Researcher: The target is large ribosomal subunit protein uL22 from Coxiella burnetii.

Target sequence: MEVAAKLKYARISAQKARLVADQVRGLGAEQAVNLLRFSNKKAAALMKKVLDSAIANAEHNEGADIDELKVSTVMVDEGPSARRFHARARGRANQILKRTCHITVKVSDSQVEND

Starting minibinder: PEYRIEIDLSRIRSMDDLIEAIEEAAEERLGEDPFVNIFEVDTDDATRRIKEGWLEIGDTTLPFTLDLDRLRAVARGERDGRPFRLTFDLVRLN

Here is the predicted structure of the unmutated complex.
């Protein structure tokens, strides 16, 4: 059994999101939630929302036990980027790059028979 | 407060374009840099005509709904203890 959740257009660079993804990939779902809960990084907060939803849907729709769930996949895809101008000061425009990414988290309970 | 903003669909070729247009229009109206997210769970959500997520603006996060059949998006909730709503009407110009 595998359940996915996806957050599209997350306002964080794919590079920053991948750093957090690497920390949680392969962990037990509860362990990953705790790691993300205590992180002050914005990417961790966004990742936790996605993970919480995947877990909740696994429990609600599939009857899964969180103790049996693992973070099987964390994918980060680059989303669209746009240049924004925050021209509030007279005569000067600061160009801001708005980077986005798409974060996919999958949880599963069925892949390990060898423990 | 309530804000109503029209989004011209004649130049929109993708969901990415639509999300950007919504964000730019809200920024122009409010002077803040809003951010729309679309949230999907393991269903046929990619084909749904109603997209759900949230709009972030400053420290405020508002539920966001984009209805492709009614051609309307809405972010609404509370901001600074007061009702707050952004409505985006998606219009097609000939």
């Amino acid at each position: 059994m595998e359940v996915a959740a996806k957050l599209k257009y997350a306002r964080i660079s794919a590079q920053k999101a991948r750093l957090v993804a690497d920390q949680v990939r392969g962990l037990g779902a509860e362990q990953a939630v705790n790691l993300l809960r205590f992180s002050n990084k914005k990417a961790a907060a966004l990742m936790k929302k996605v993970l919480d939803s995947a877990i909740a849907n696994a429990e609600h729709n599939e009857g899964a036990d969180i103790d049996e769930l693992k973070v099987s996949t964390v994918m980060v895809d680059e989303g669209p980027s746009a240049r924004r101008f925050h021209a509030r000061a007279r005569g000067r425009a600061n160009q801001i790059l708005k980077r986005t990414c798409h974060i996919t988290v999958k949880v599963s309970d069925s892949q390990v028979e060898n423990d | 407060p309530e804000y109503r903003i029209e989004i011209d669909l004649s130049r929109i070729r993708s969901m990415d374009d639509l999300i950007e247009a919504i964000e730019e229009a809200a920024e122009e109206r409010l002077g803040e840099d809003p951010f729309v997210n679309i949230f999907e769970v393991d269903t046929d959500d990619a084909t749904r005509r109603i997209k759900e997520g949230w709009l972030e603006i400053g420290d405020t996060t508002l539920p966001f709904t984009l209805d492709l059949d009614r051609l309307r998006a809405v972010a609404r909730g509370e901001r600074d203890g007061r009702p707050f709503r952004l409505t985006f009407d998606l219009v097609r110009l000939n």

Modeller: All structures and binding effects here are computed, and would need experiments to confirm them.

Researcher: Would the N37W variant outcompete the starting design?

Modeller: No, it is predicted to lose badly. In the binder's second strand, N37 rests against target L7 and hydrogen-bonds to the backbone of target Y9. With tryptophan, no reliable complex emerges, perhaps because the ring is too bulky there.

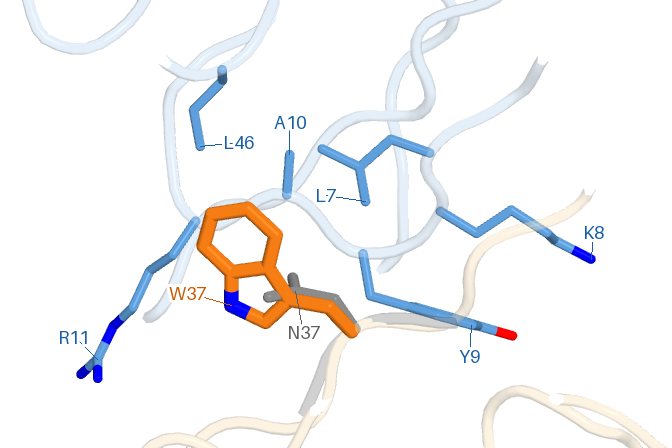
N37W, with the old side chain gray, the new one orange, and target residues including L7 and Y9 blue. Here and below, any dashes link polar atoms that lie close in one sampled model; the text counts only contacts that most of the models share.

Researcher: Briefly: V36W and binding?

Modeller: Predicted binding falls sharply. V36, in the same strand, only grazes target Y9, yet the variant has no dependable placement. The contacts don't explain that loss.

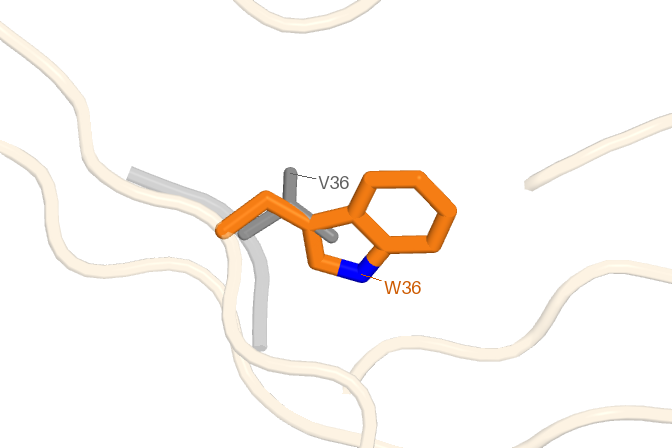
V36W overlaid on the earlier pose, with no target residue near enough to draw.

Researcher: Is I38N tolerated without loss of affinity?

Modeller: No, much of the predicted affinity is lost. Binder I38 pairs backbone to backbone with target K8 and lies against target Y9. Asparagine leaves the docking uncertain, suggesting that this strand pairing needs nonpolar support.

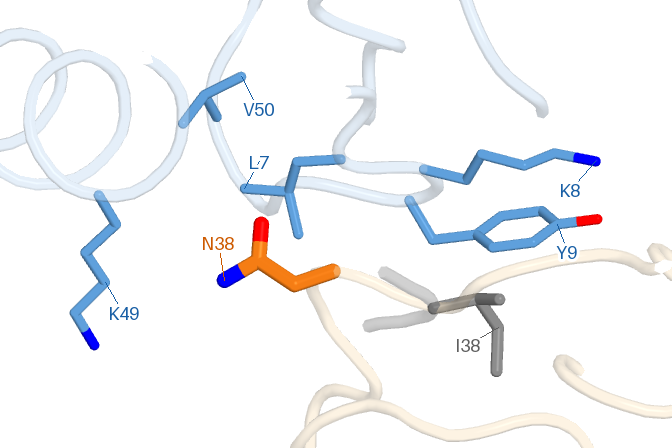
I38N overlaid on the earlier pose, near target L7, K8 and Y9.

Researcher: Estimate whether E40D improves, impairs or maintains binding.

Modeller: It likely impairs it severely. Binder E40 continues the backbone pairing at target K6. Aspartate keeps the charge but gives no convincing complex, possibly because it suits strands poorly.

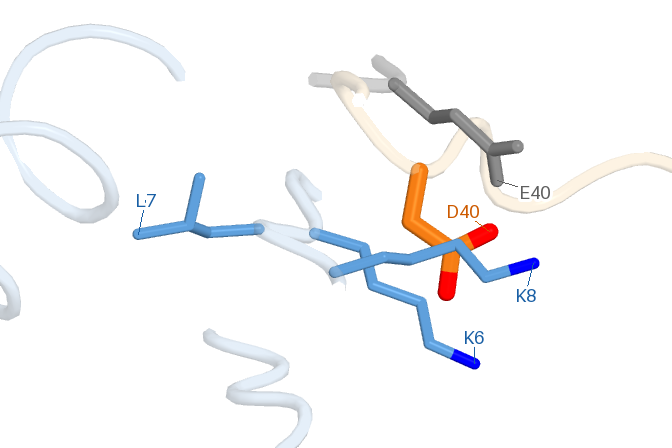
E40D overlaid on the earlier pose, beside target K6, L7 and K8.

Researcher: Tell me if V36L compromises binding.

Modeller: Yes, heavily, in the prediction. Valine's marginal contact with target Y9 gives way to an unresolved binding mode. Since tryptophan also fails, the strand may depend on a small, beta-branched residue here.

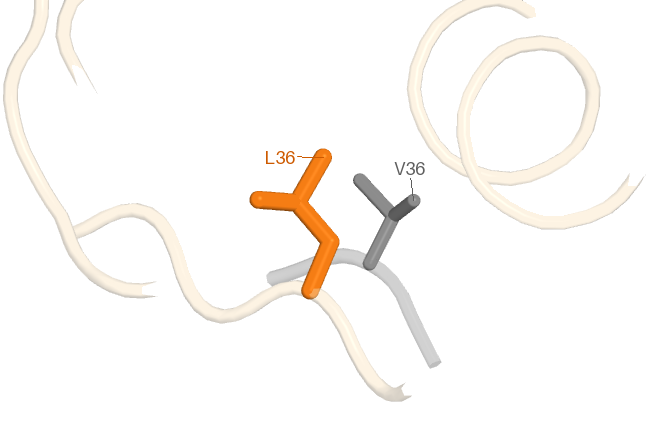
V36L, with no target residue close enough to show.

Researcher: Would M15I outcompete the starting design?

Modeller: No, it is expected to lose. M15, in the binder's first helix, just brushes target Y9, and the isoleucine variant cannot be placed reliably. So faint a contact leaves the cause unclear.

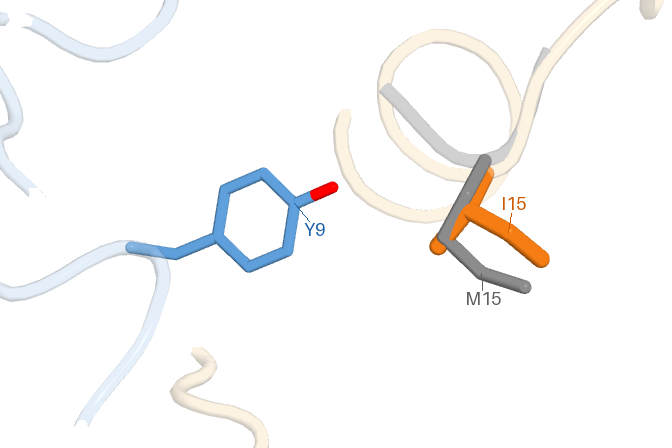
M15I overlaid on the earlier pose, beside target Y9.

Researcher: Briefly, what does F39L do to binding?

Modeller: It greatly improves predicted binding, and this variant becomes the current lead. From the second strand, F39 contacts target L7, V50 and S53. Leucine keeps L7 and S53, while binder M15 settles against target Y9. A smaller hydrophobic residue may fit better between the target's strand and helix.

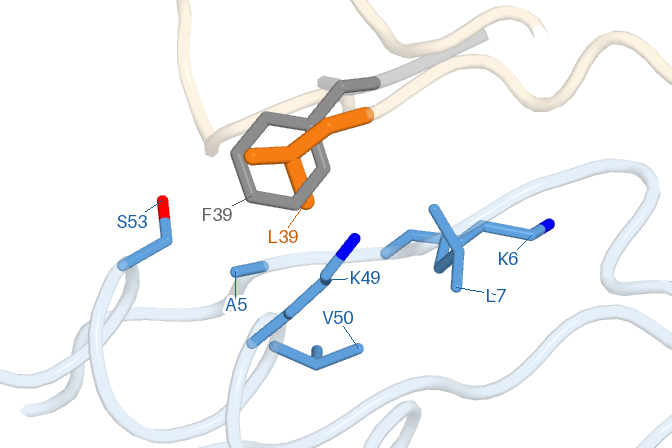
F39L among target residues including L7, V50 and S53.

Researcher: Does the current lead tolerate D33Y?

Modeller: Yes, with predicted affinity about unchanged, and the mutation is not kept. Binder loop residue D33 forms salt bridges with target R84 and K98. Tyrosine instead hydrogen-bonds to and leans on R84, while binder E23 loses its bridge to that arginine. Gains and losses may cancel.

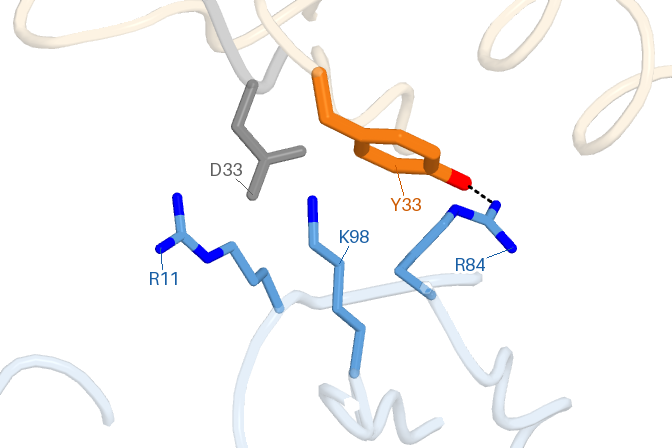
D33Y with target R11, R84 and K98.

Researcher: What is your estimate for L39D?

Modeller: It likely impairs binding greatly. Leucine sits against target L7 and S53, whereas aspartate yields no trustworthy complex. Burying a charge there is probably costly.

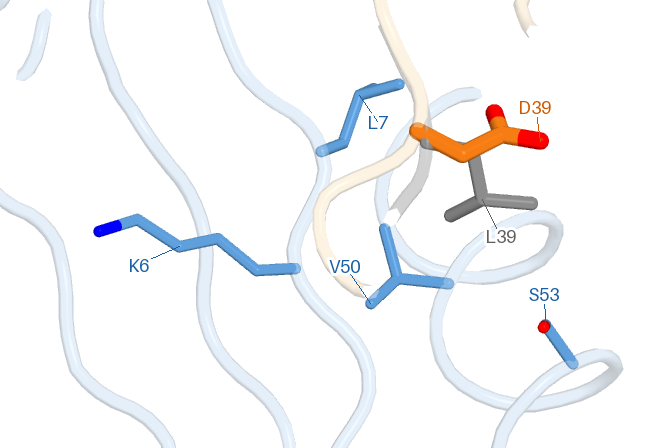
L39D overlaid on the earlier pose, near target L7, V50 and S53.

Researcher: Tell me if I19Y compromises binding.

Modeller: Yes, modelled binding is far weaker. I19, in the first helix, presses against target Y9, and tyrosine leaves the binder's position unsettled. The larger ring may crowd that contact.

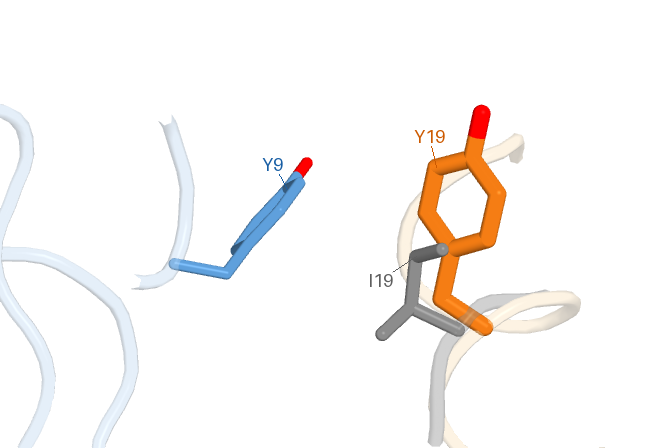
I19Y beside target Y9.

Researcher: Would D42I outcompete the current lead?

Modeller: No, it is predicted to fall far behind. At this binder loop position, both residues touch target A4 and share backbone hydrogen bonding with it. The binder shifts on the target, but the local contacts don't explain the loss.

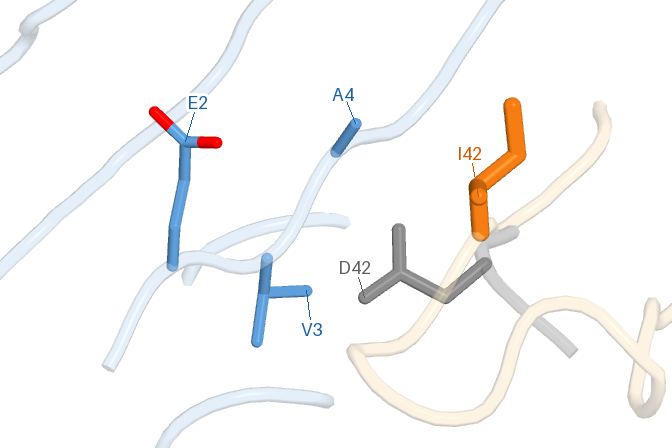
D42I with target E2, V3 and A4.

Researcher: Briefly: D16G and binding?

Modeller: It impairs predicted binding. D16, in the first helix, hydrogen-bonds to target Y9 and nestles against both that ring and target P80. Glycine hardly reaches Y9, and its flexibility may also loosen the helix.

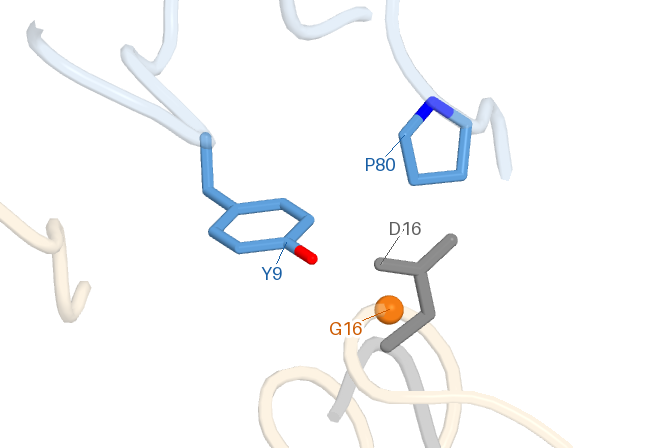
D16G with target Y9 and P80.

Researcher: Is E40Y tolerated without loss of affinity?

Modeller: No, computed affinity drops steeply. In the current lead, E40 pairs with target K6 and also lies along target K8. Tyrosine gives no clear docking. With aspartate failing too, glutamate's length and charge may both matter near these lysines.

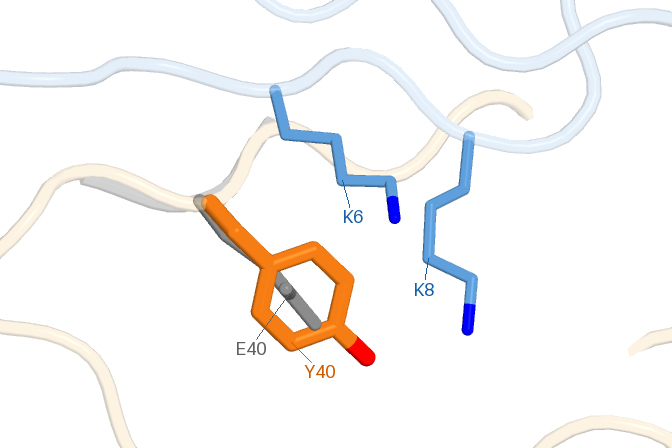
E40Y with target K6 and K8.

Researcher: Estimate the effect of I38W.

Modeller: It likely impairs binding severely. Isoleucine's pairing with target K8 and packing against target Y9 give way to an uncertain complex. Taken with I38N, this suggests that size matters as well as hydrophobicity.

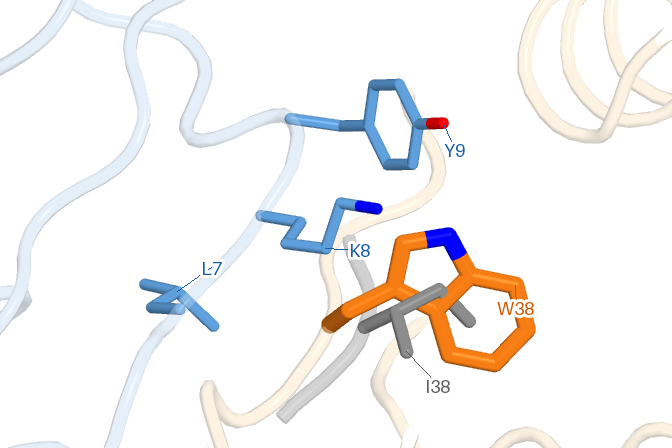
I38W overlaid on the earlier pose, beside target L7, K8 and Y9.

Researcher: Tell me if D16H compromises binding.

Modeller: No, predicted binding is about the same, so the current lead stands. Histidine gives up target Y9 but retains target P80, while binder E23, P34 and F35 gain contacts with target R84, which may compensate.

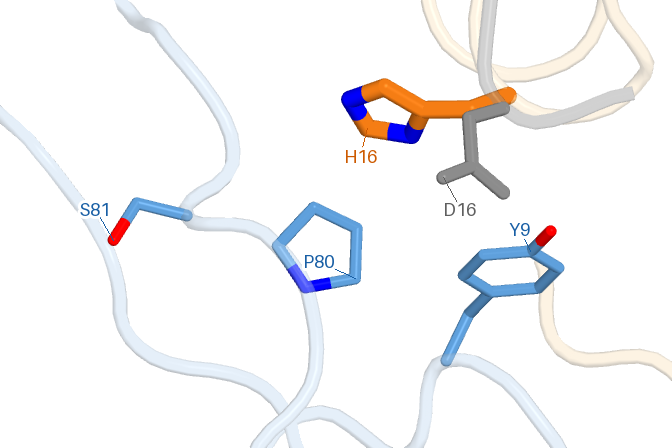
D16H with target Y9, P80 and S81.

Researcher: Would E23Q outcompete the current lead?

Modeller: Yes, it is predicted to, and it joins F39L in the current lead. E23, in the first helix, forms a salt bridge with target R84, which glutamine only skims. Losing a bridge doesn't explain a gain, though it might ease repulsion with binder E27 and D33 around that arginine.

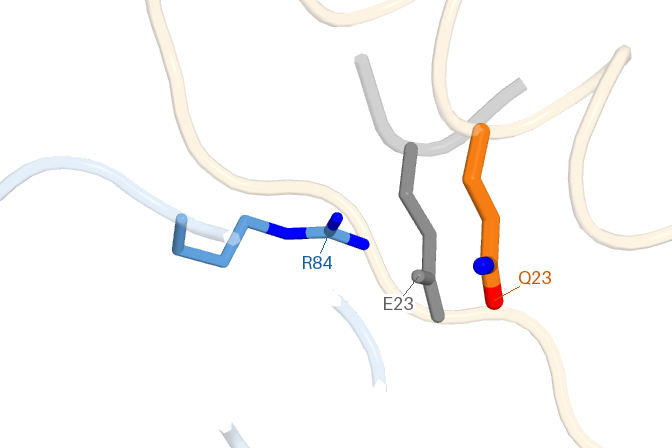
E23Q beside target R84.

Researcher: Briefly: W54D and binding?

Modeller: It improves modelled binding and is carried forward too. W54, in the binder's third strand, lies against target L7 and K49. Aspartate instead forms a salt bridge with K49, and binder L39 gains contact with that lysine. A complementary charge seems to suit this spot better than a large ring.

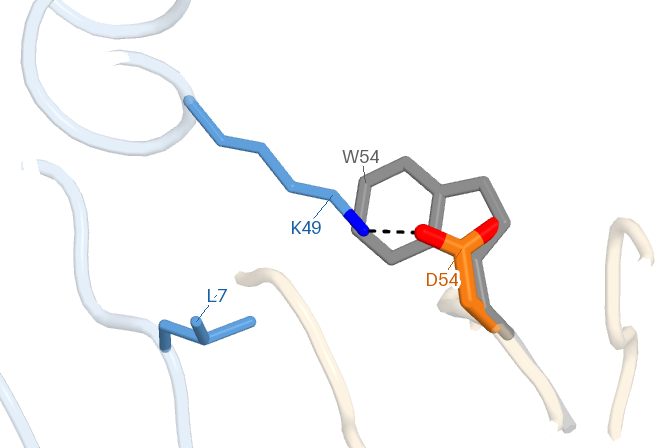
W54D with target L7 and K49.

Researcher: Is D16S tolerated without loss of affinity?

Modeller: Yes, expected affinity is about level, and the current lead keeps D16. Serine loses the side-chain hydrogen bond to target Y9 but preserves the backbone hydrogen bond and the packing there, which apparently suffice.

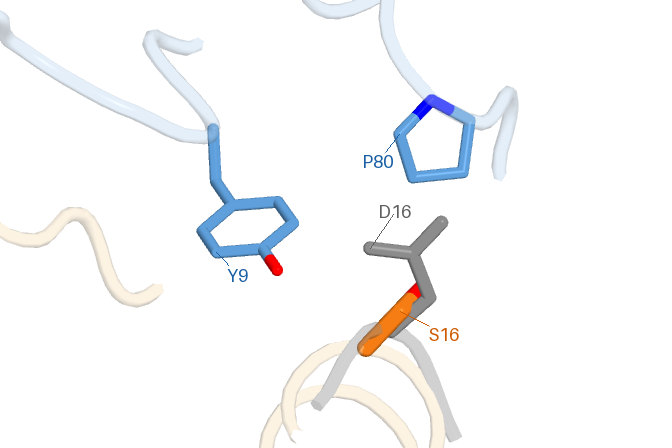
D16S with target Y9 and P80.

Researcher: Estimate whether N37M improves, impairs or maintains binding.

Modeller: It likely impairs it greatly. Asparagine's contact with target L7 is replaced by a backbone hydrogen bond to target R11 as the binder shifts. Binder M15 loses its packing and D16 its backbone hydrogen bond with target Y9, and binder E27 loses its salt bridge to target R84. Like N37W, this points to a need for a compact polar residue.

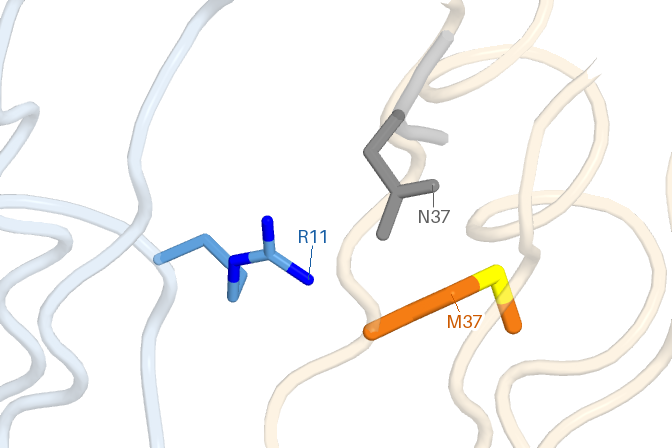
N37M near target R11, with the old binder overlaid on the new pose.

Researcher: Which design ranks highest overall?

Modeller: E23Q/F39L/W54D, which is predicted to bind far better than the start.

Its sequence: PEYRIEIDLSRIRSMDDLIEAIQEAAEERLGEDPFVNILEVDTDDATRRIKEGDLEIGDTTLPFTLDLDRLRAVARGERDGRPFRLTFDLVRLN

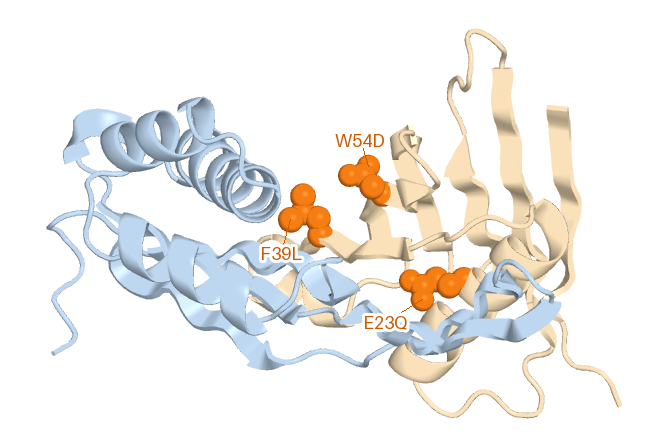
The whole final complex, with the target pale blue, the binder pale orange, and the E23Q/F39L/W54D side chains as orange spheres.

Researcher: What does this target want from a binder?

Modeller: The predictions favor an extended segment in which binder I38, E40 and D42 pair with the backbone of target K8, K6 and A4. Side chains matter even there, as every substitution tried at those positions, or at binder V36 and N37, fares far worse. Binder position 39 prefers a medium-sized hydrophobic residue, leucine, against target L7, K49 and S53.

Target Y9 is cradled by the nonpolar binder residues M15, I19 and I38, along with D16, where serine or histidine also serves. Around this core, acidic binder residues meet the target's basic ones: E27 with R84, D33 with R84 and K98, D54 with K49, and E56 with K42. Binder F35 adds packing around target R84. Not every salt bridge is needed, since binder position 23 does better as neutral glutamine and 33 accepts tyrosine.

On the binder, the predictions argue against extra bulk at 19, 36, 37 or 38, asparagine at 38, aspartate at 39 or 40, tyrosine at 40, isoleucine at 15 or 42, and glycine at 16.